Engineer: The target is a RelE/ParE family toxin of a type II toxin-antitoxin system from the Parcubacteria group, possibly just one domain. The site spans a loop rich in phenylalanine and the neighbouring strands, which mix hydrophobic and basic side chains.

The target sequence is: MDKIKKFLRKRTQKEKEILLGILGLLEKREFFGLQIKKLRGTSYYRVRHGRFRIIFWYNKNNDFEVEKIEYRKESTYKDL

The starting binder, a nanobody, is: QVQLQESGGGLEQAGDSLRLSCAASGLTISDYIMGWFRQAPGKEREFVAYIFVPLIATYYTNSVKGRFTISRDNAKNTVYLQMNSLKPEDTAVYYCARNDDGLLSPDESDYDYWGQGTQVTVSS

The predicted pose of the binder on its target:
């Protein structure tokens, strides 16, 4: 089972459209306006959008691959 | 100590080429977004180009596209701006900057570290 497909199935339609849009941009390597960091010491990158985090990379054939997508629930400033 | 140092500015004729360098010390460029900005006399500082170094993803403001090329040398921890077909309107102080926040943006407020600038003057 593709864990990315399972994650997307649980999203609202609006959230799904946003995430698929970002994934399409990453696949086309159209990065303008995205918030991307290199994860130090790894081959992975992270895009952040709202509470979503997309971990991705480009394999040795330069194909786009998604490692995982996370949703960060509402955080409280008081916990830290 | 973290520093970005631009060099290579000078007085040029219209149509000439010039290569600017931005050497980083106390910080690395290899994982970051690096940008070039410029400020002409009496004007606000404006975006020129950026590179997201890990993916070599570049973006240029329209007025320099096709004439300027941003590049990097990770071994020298240096970013370059190759400026071809110079025009008098390219006259400005050119600044190198590093964006740590990760937003791929032409907005100077997204850049955290700045060099002192190097003057480029293009006469007609």
């Amino acid at each position: 089972m593709d864990k990315i497909k399972k994650f997307l199935r649980k999203r609202t339609q609006k959230e799904k459209e946003i995430l698929l849009g970002i994934l399409g941009l990453l696949e086309k390597r159209e990065f303008f306006g995205l918030q991307i960091k290199k994860l130090r010491g790894t081959s992975y990158y992270r895009v952040r959008h709202g509470r979503f985090r997309i971990i991705f990379w480009y394999n040795k054939n330069n194909d786009f691959e998604v490692e995982k997508i996370e949703y960060r629930k509402e955080s409280t400033y008081k916990d830290l | 100590q973290v520093q970005l140092q631009e060099s290579g500015g000078g007085l040029e004729q219209a149509g000439d080429s010039l290569r600017l360098s931005c050497a980083a010390s106390g910080l690395t460029i290899s994982d970051y977004i690096m940008g070039w900005f410029r400020q002409a006399p009496g004007k606000e500082r404006e975006f020129v180009a950026y590179i997201f170094v890990p993916l070599i993803a570049t973006y240029y403001t329209n007025s320099v596209k096709g004439r300027f090329t941003i590049s990097r040398d990770n071994a020298k921890n240096t970013v370059y701006l190759q400026m071809n077909s110079l025009k008098p309107e390219d006259t400005a102080v050119y600044y190198c900057a590093r964006n740590d926040d990760g937003l791929l943006s032409p907005d100077e407020s997204d850049y955290d570290y700045w060099g002192q600038g190097t003057q480029v003057t293009v006469s007609s």

Analyst: Residues are numbered sequentially along each chain, without an antibody scheme. Every structure and outcome here is computed, and none has experimental support. Each variant is compared with the parent sequence, the best design so far, and mutations are always in the binder.

Engineer: In CDR3, G102 makes a backbone hydrogen bond with target I36. Would you expect G102L to help the binder engage?

Analyst: No, predicted engagement seems unaffected, so the parent stays. The pose shifts, and leucine lies against target K38, bonding to its backbone. New backbone bonds elsewhere may offset the packing lost by binder Y50, F52 and P54.

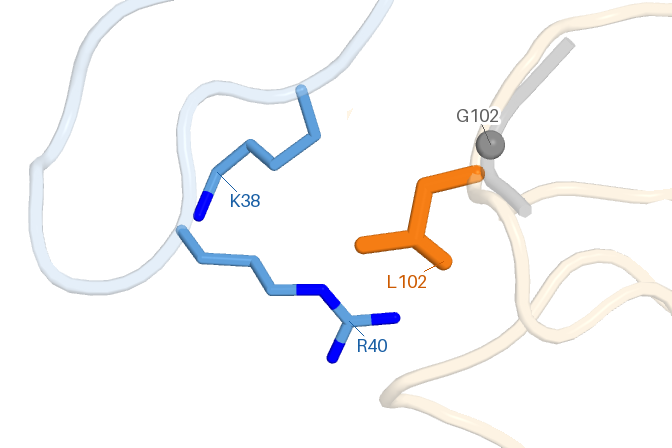
G102L near target K38 and R40, with the old binder laid onto the new pose; the old side chain is gray, the new one orange and target residues blue. The close-ups each come from a single predicted structure, whose polar contacts are dashed; a bond that most other predictions lack is treated as absent in the text.

Engineer: Next door, D101 hydrogen-bonds to target Q35. Is the variant combining D101E and G102R a stronger binder?

Analyst: No, it is predicted to be weaker, with no reliable pose. Arginine may be unwelcome near the target's basic K37, K38 and R46, but the two mutations can't be separated.

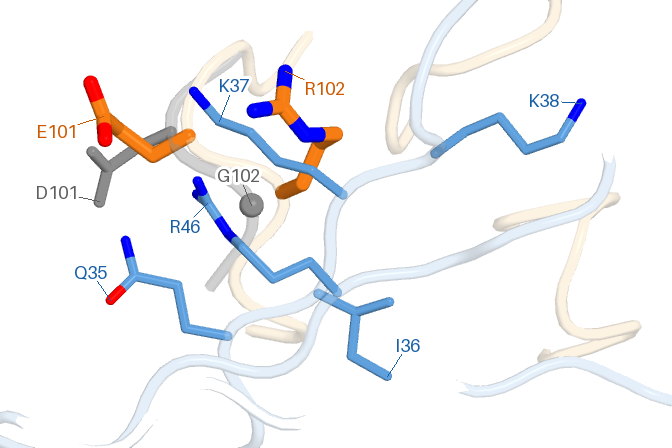
D101E and G102R laid onto the parent's pose, with target Q35, I36, K37, K38 and R46.

Engineer: Y59 in CDR2 rests against target F32. Suppose Y59R were introduced. What would happen to binding?

Analyst: It would probably weaken, and the modelled placement becomes uncertain. A flexible, charged side chain is plausibly a poor partner for that phenyl ring.

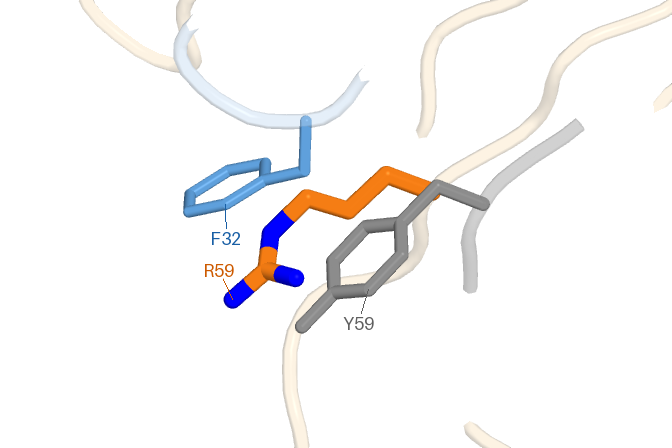
Y59R with target F32.

Engineer: L104 in CDR3 contacts target F31 and I36, and its backbone bonds with G33 and L34. What consequence does L104M have?

Analyst: Predicted binding becomes much stronger, and this variant becomes the parent. Methionine keeps those contacts and adds target F32. Its unbranched, flexible chain may settle more easily against both rings in this setting.

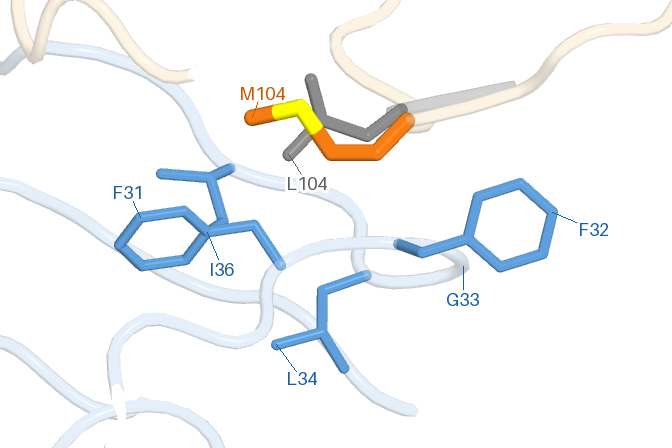
L104M with target F31, F32, G33, L34 and I36.

Engineer: L55 in CDR2 sits against target F31, Y45 and Y58, while P106 in CDR3 touches F32. Is the effect of L55F with P106H on affinity positive, negative or null?

Analyst: Strongly negative in the prediction, leaving no trustworthy pose. Phenylalanine could crowd the aromatic cluster, and losing proline could loosen CDR3. Either might be responsible.

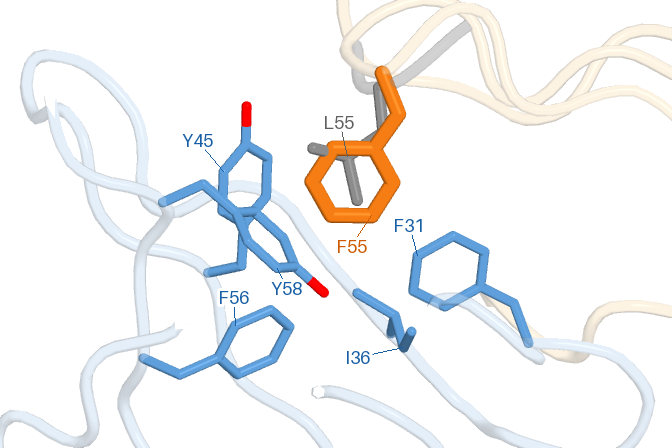
L55F with target F31, I36, Y45, F56 and Y58.

Engineer: Also in CDR2, F52 lies against target I36 and Y45, and A57 against F31. Would you expect F52Y with A57L to help?

Analyst: No, they should greatly hinder engagement, and the complex can't be modelled with confidence. Both add bulk, and tyrosine brings a hydroxyl to a hydrophobic contact, so the fit may become too tight.

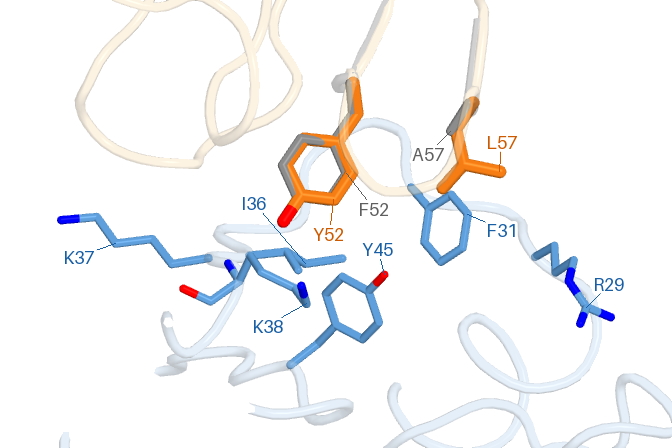
F52Y and A57L laid onto the parent's pose, with target F31, I36 and Y45.

Engineer: Binder L55 and M104 share target F31, and M104 also reaches F32 and I36. Is the variant with L55I and M104L a stronger binder?

Analyst: No, it is predicted to be far weaker, without a dependable pose. It undoes the helpful methionine, so I can't tell how much isoleucine's branching near the backbone adds to the loss.

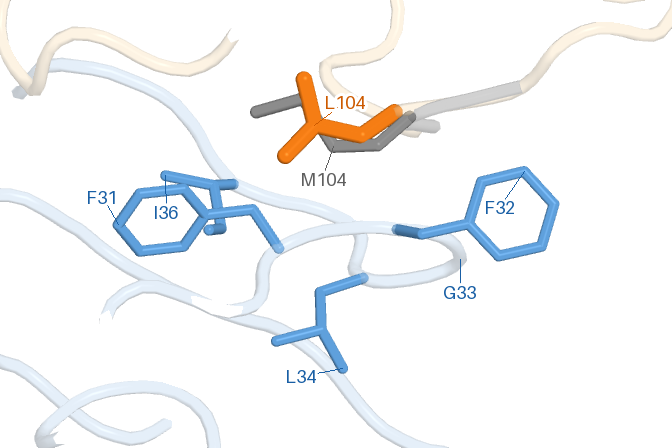
M104L with target F31, F32, G33, L34 and I36.

Engineer: L103 in CDR3 rests on target G33. Suppose L103F were introduced together with L55H, which replaces the leucine among the target's aromatics. What would happen?

Analyst: Binding would probably weaken sharply, and no convincing pose emerges. A polar histidine seems ill suited to that hydrophobic cluster, though this variant doesn't isolate it.

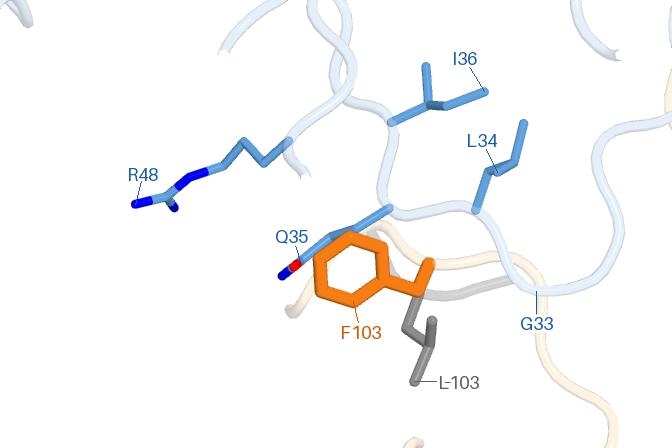
L103F laid onto the parent's pose, with target G33, L34, Q35, I36 and R48.

Engineer: Y50 in CDR2 now only grazes target F31 and F32, and D101 still bonds to Q35. What consequence do Y50S and D101E have together?

Analyst: Predicted binding becomes stronger, and both enter the parent. Serine makes no lasting contact, and glutamate keeps only a backbone bond to Q35. Binder Y59 gains packing and a hydrogen bond with target F31, and L103 reaches L34, though M104 loses I36. Removing one tyrosine may let the other settle, but neither mutation can take sole credit.

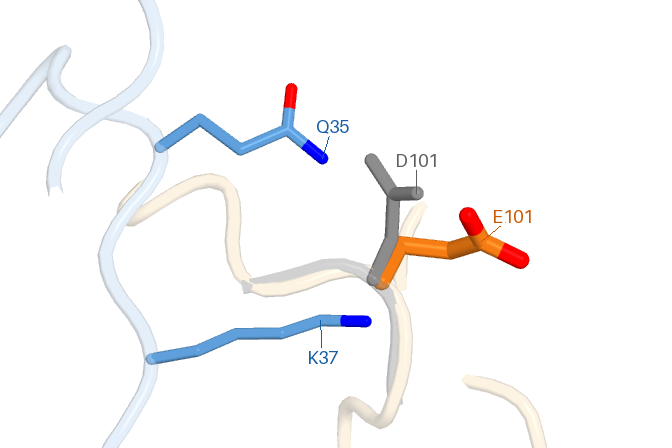
D101E with target Q35 and K37.

Engineer: So Y59 covers target F31 and F32 and bonds to the F31 backbone, while S50 stays clear. Is the effect of S50Y with Y59W positive, negative or null?

Analyst: Null, as predicted, so the parent stays. Both new rings contact target F32, but position 59 loses F31 and its hydrogen bond. The added packing, including M104 regaining target I36, may compensate.

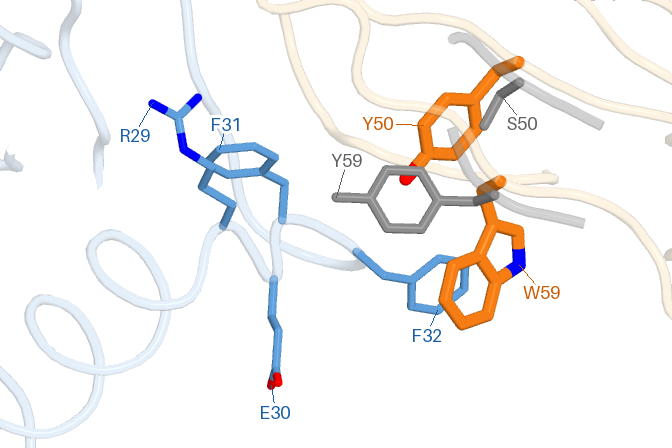
S50Y and Y59W with target R29, E30, F31 and F32.

Engineer: Would you expect Y59L with G102K to help? They replace that same tyrosine and the glycine bonded to target I36.

Analyst: No, they should hinder engagement. Leucine keeps only target F32, while lysine loses the backbone bond and just brushes L34, Q35 and I36. Lost hydrogen bonds and extra positive charge near a basic strand could both contribute.

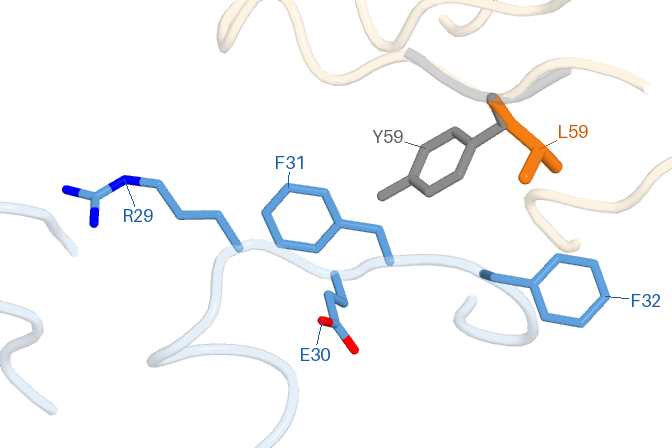
Y59L with target R29, E30, F31 and F32.

Engineer: Take L55, against target F31, Y45 and Y58, and G102, still bonded to I36. Is the variant with L55F and G102P a stronger binder?

Analyst: No, the prediction is far weaker binding and an unresolved pose. Proline lacks an amide hydrogen and restricts the backbone, while phenylalanine may again crowd the cluster.

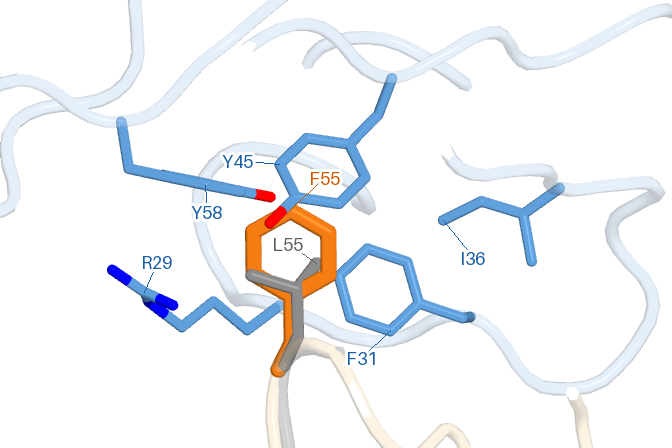
L55F laid onto the parent's pose, with target F31, I36, Y45 and Y58.

Engineer: F52 now touches target I36, K37 and Y45, and Y59 holds F31 and F32. Suppose F52L and Y59F were introduced. What would happen?

Analyst: Binding would probably fall steeply, and the binder's position is no longer clear. One mutation removes a ring from the strand surface and the other a hydroxyl able to bond with the target backbone. Both losses could matter.

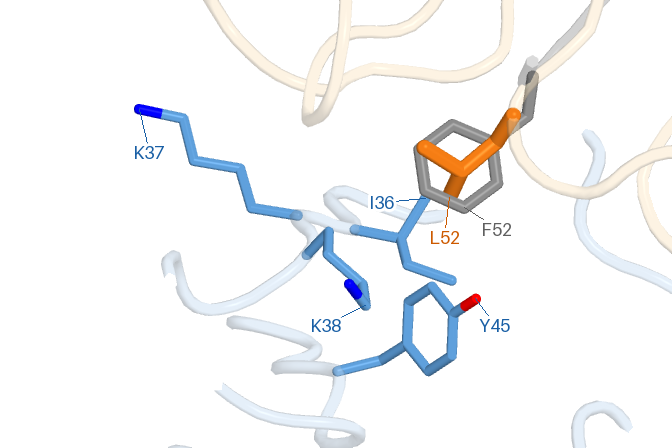
F52L with target I36, K37, K38 and Y45.

Engineer: E101 has a backbone bond to target Q35, and L103 touches G33 and L34. What consequence do E101D and L103F have?

Analyst: Modelled binding becomes stronger, and this is the new parent. Aspartate keeps the Q35 bond and forms salt bridges with target R46 and R48. Phenylalanine lies across L34 and Q35, while binder G102 loses its bond to I36. The starting aspartate lacked those bridges, so the gain may depend on the combination.

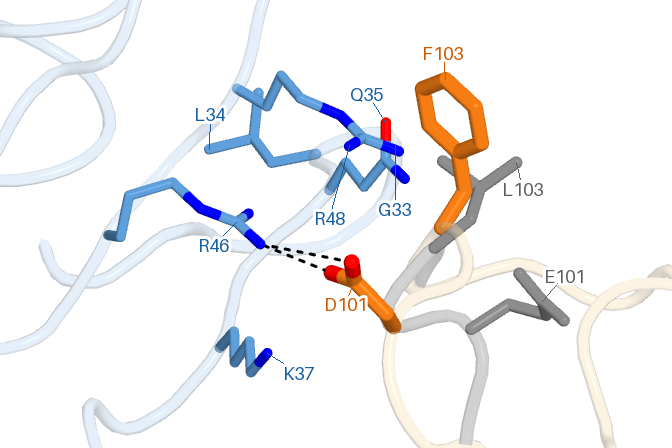
E101D and L103F with target L34, Q35, R46 and R48.

Engineer: Y59 now bonds to the backbone of both target F31 and F32, and G102 only skims L34, Q35 and I36. Is the effect of Y59W with G102D positive, negative or null?

Analyst: Strongly negative by prediction, with no credible pose. Tryptophan was tolerated alongside Y50, which casts some suspicion on aspartate, but the background differs. A basic neighbourhood doesn't guarantee that another acid fits.

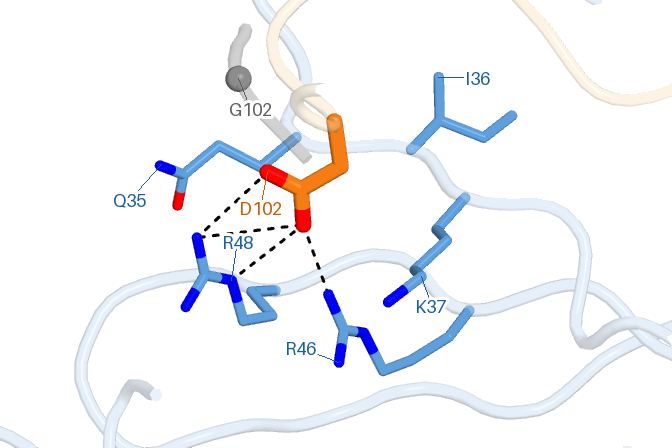
G102D with target Q35, I36, K37, R46 and R48.

Engineer: F103 covers target L34 and Q35. M104 meets F31 and F32, with backbone bonds to G33 and L34. Would you expect F103I with M104L to help?

Analyst: No, predicted engagement seems unaffected, and the parent stays. Isoleucine contacts target G33 and Q35, and leucine keeps all of methionine's contacts. Leucine reaches F32 here, which suggests that methionine's earlier advantage depends on its surroundings.

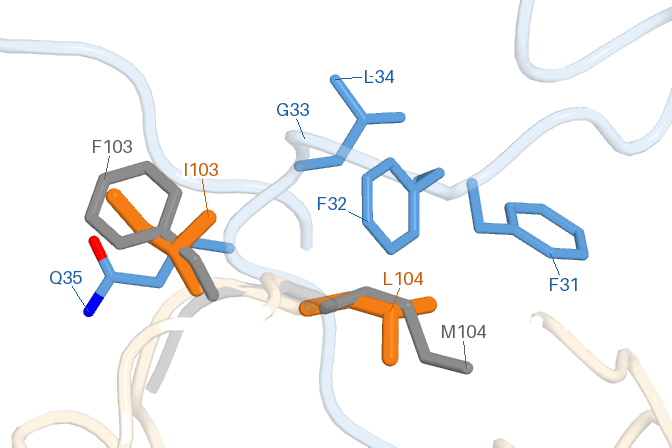
F103I and M104L with target F31, F32, G33, L34 and Q35.

Engineer: L55 still spans target F31, Y45 and Y58. Is the L55V variant a stronger binder?

Analyst: No, it is expected to be weaker. Valine keeps F31 and Y45 but loses Y58, probably because it is too short. A new contact between binder F52 and target F31 doesn't make up for it.

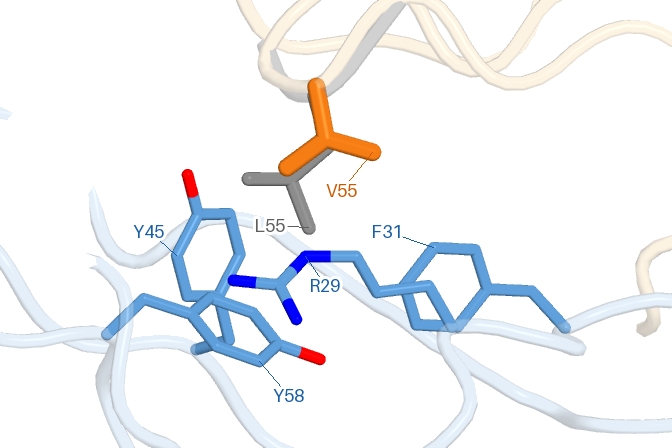
L55V with target R29, F31, Y45 and Y58.

Engineer: F52 meets target I36, K37 and Y45, and A57 meets F31. Suppose F52L and A57V were introduced. What would happen?

Analyst: Binding would probably weaken greatly. Leucine touches target F31 and I36 but loses K37 and Y45, while valine gains no new partner. The missing ring is a plausible cause, though crowding by valine can't be excluded.

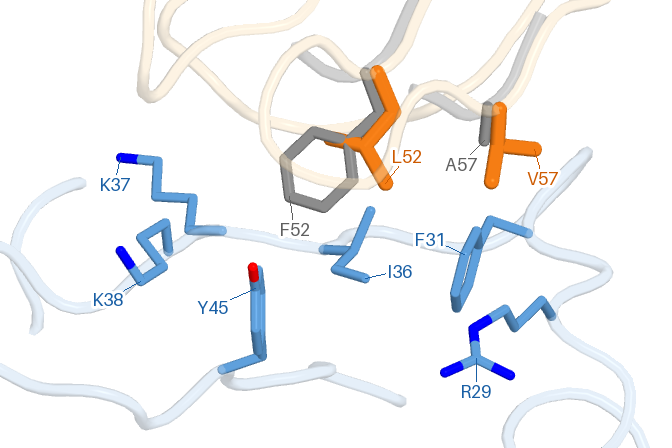
F52L and A57V with target F31, I36, K37 and Y45.

Engineer: S105 in CDR3 has only a glancing contact with target F32. What consequence does S105F have?

Analyst: Predicted binding becomes much weaker. The ring contacts target F32 and G33, while binder F52 loses K37. Those changes don't readily explain so large a drop.

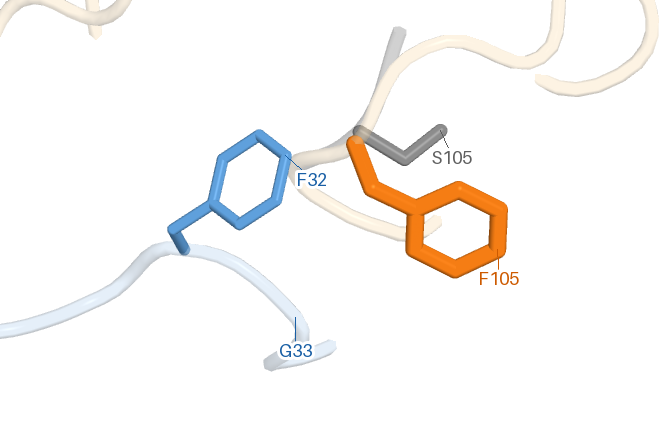
S105F with target F32 and G33.

Engineer: Which design comes out best overall?

Analyst: The parent established by E101D and L103F. It differs from the start by Y50S, L103F and L104M, and is predicted to bind far better, with a confidently modelled interface.

Its sequence is: QVQLQESGGGLEQAGDSLRLSCAASGLTISDYIMGWFRQAPGKEREFVASIFVPLIATYYTNSVKGRFTISRDNAKNTVYLQMNSLKPEDTAVYYCARNDDGFMSPDESDYDYWGQGTQVTVSS

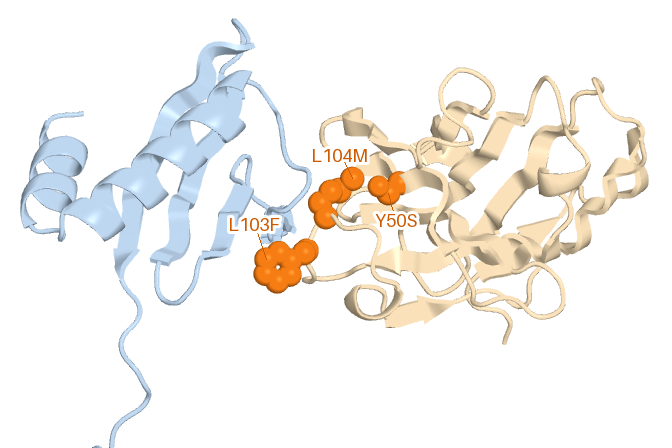
The whole final complex, with the target pale blue, the binder pale orange and side chains that differ from the start as orange spheres.

Engineer: What does this target want from a binder?

Analyst: The predictions favor closely fitted hydrophobic side chains around target F31, F32, I36, Y45 and Y58. In CDR2, that means phenylalanine at 52, leucine at 55, a small alanine at 57 and a tyrosine at 59 that both packs and bonds to the target backbone. Serine suffices at 50.

In CDR3, they favor aspartate at 101, facing target R46 and R48, and a hydrophobic residue at 103. Position 104 needs to reach both target phenylalanines while its backbone bonds with G33 and L34. Methionine does so, as does leucine alongside I103. Binder D31 and P54 contact target K38, and P106 contacts F32, though none is varied alone.

The predictions argue against valine at 55, arginine at 59 and phenylalanine at 105. Other replacements at 52, 55 and 57, and charged residues or proline at 102, also look risky, although that evidence comes only from paired mutations.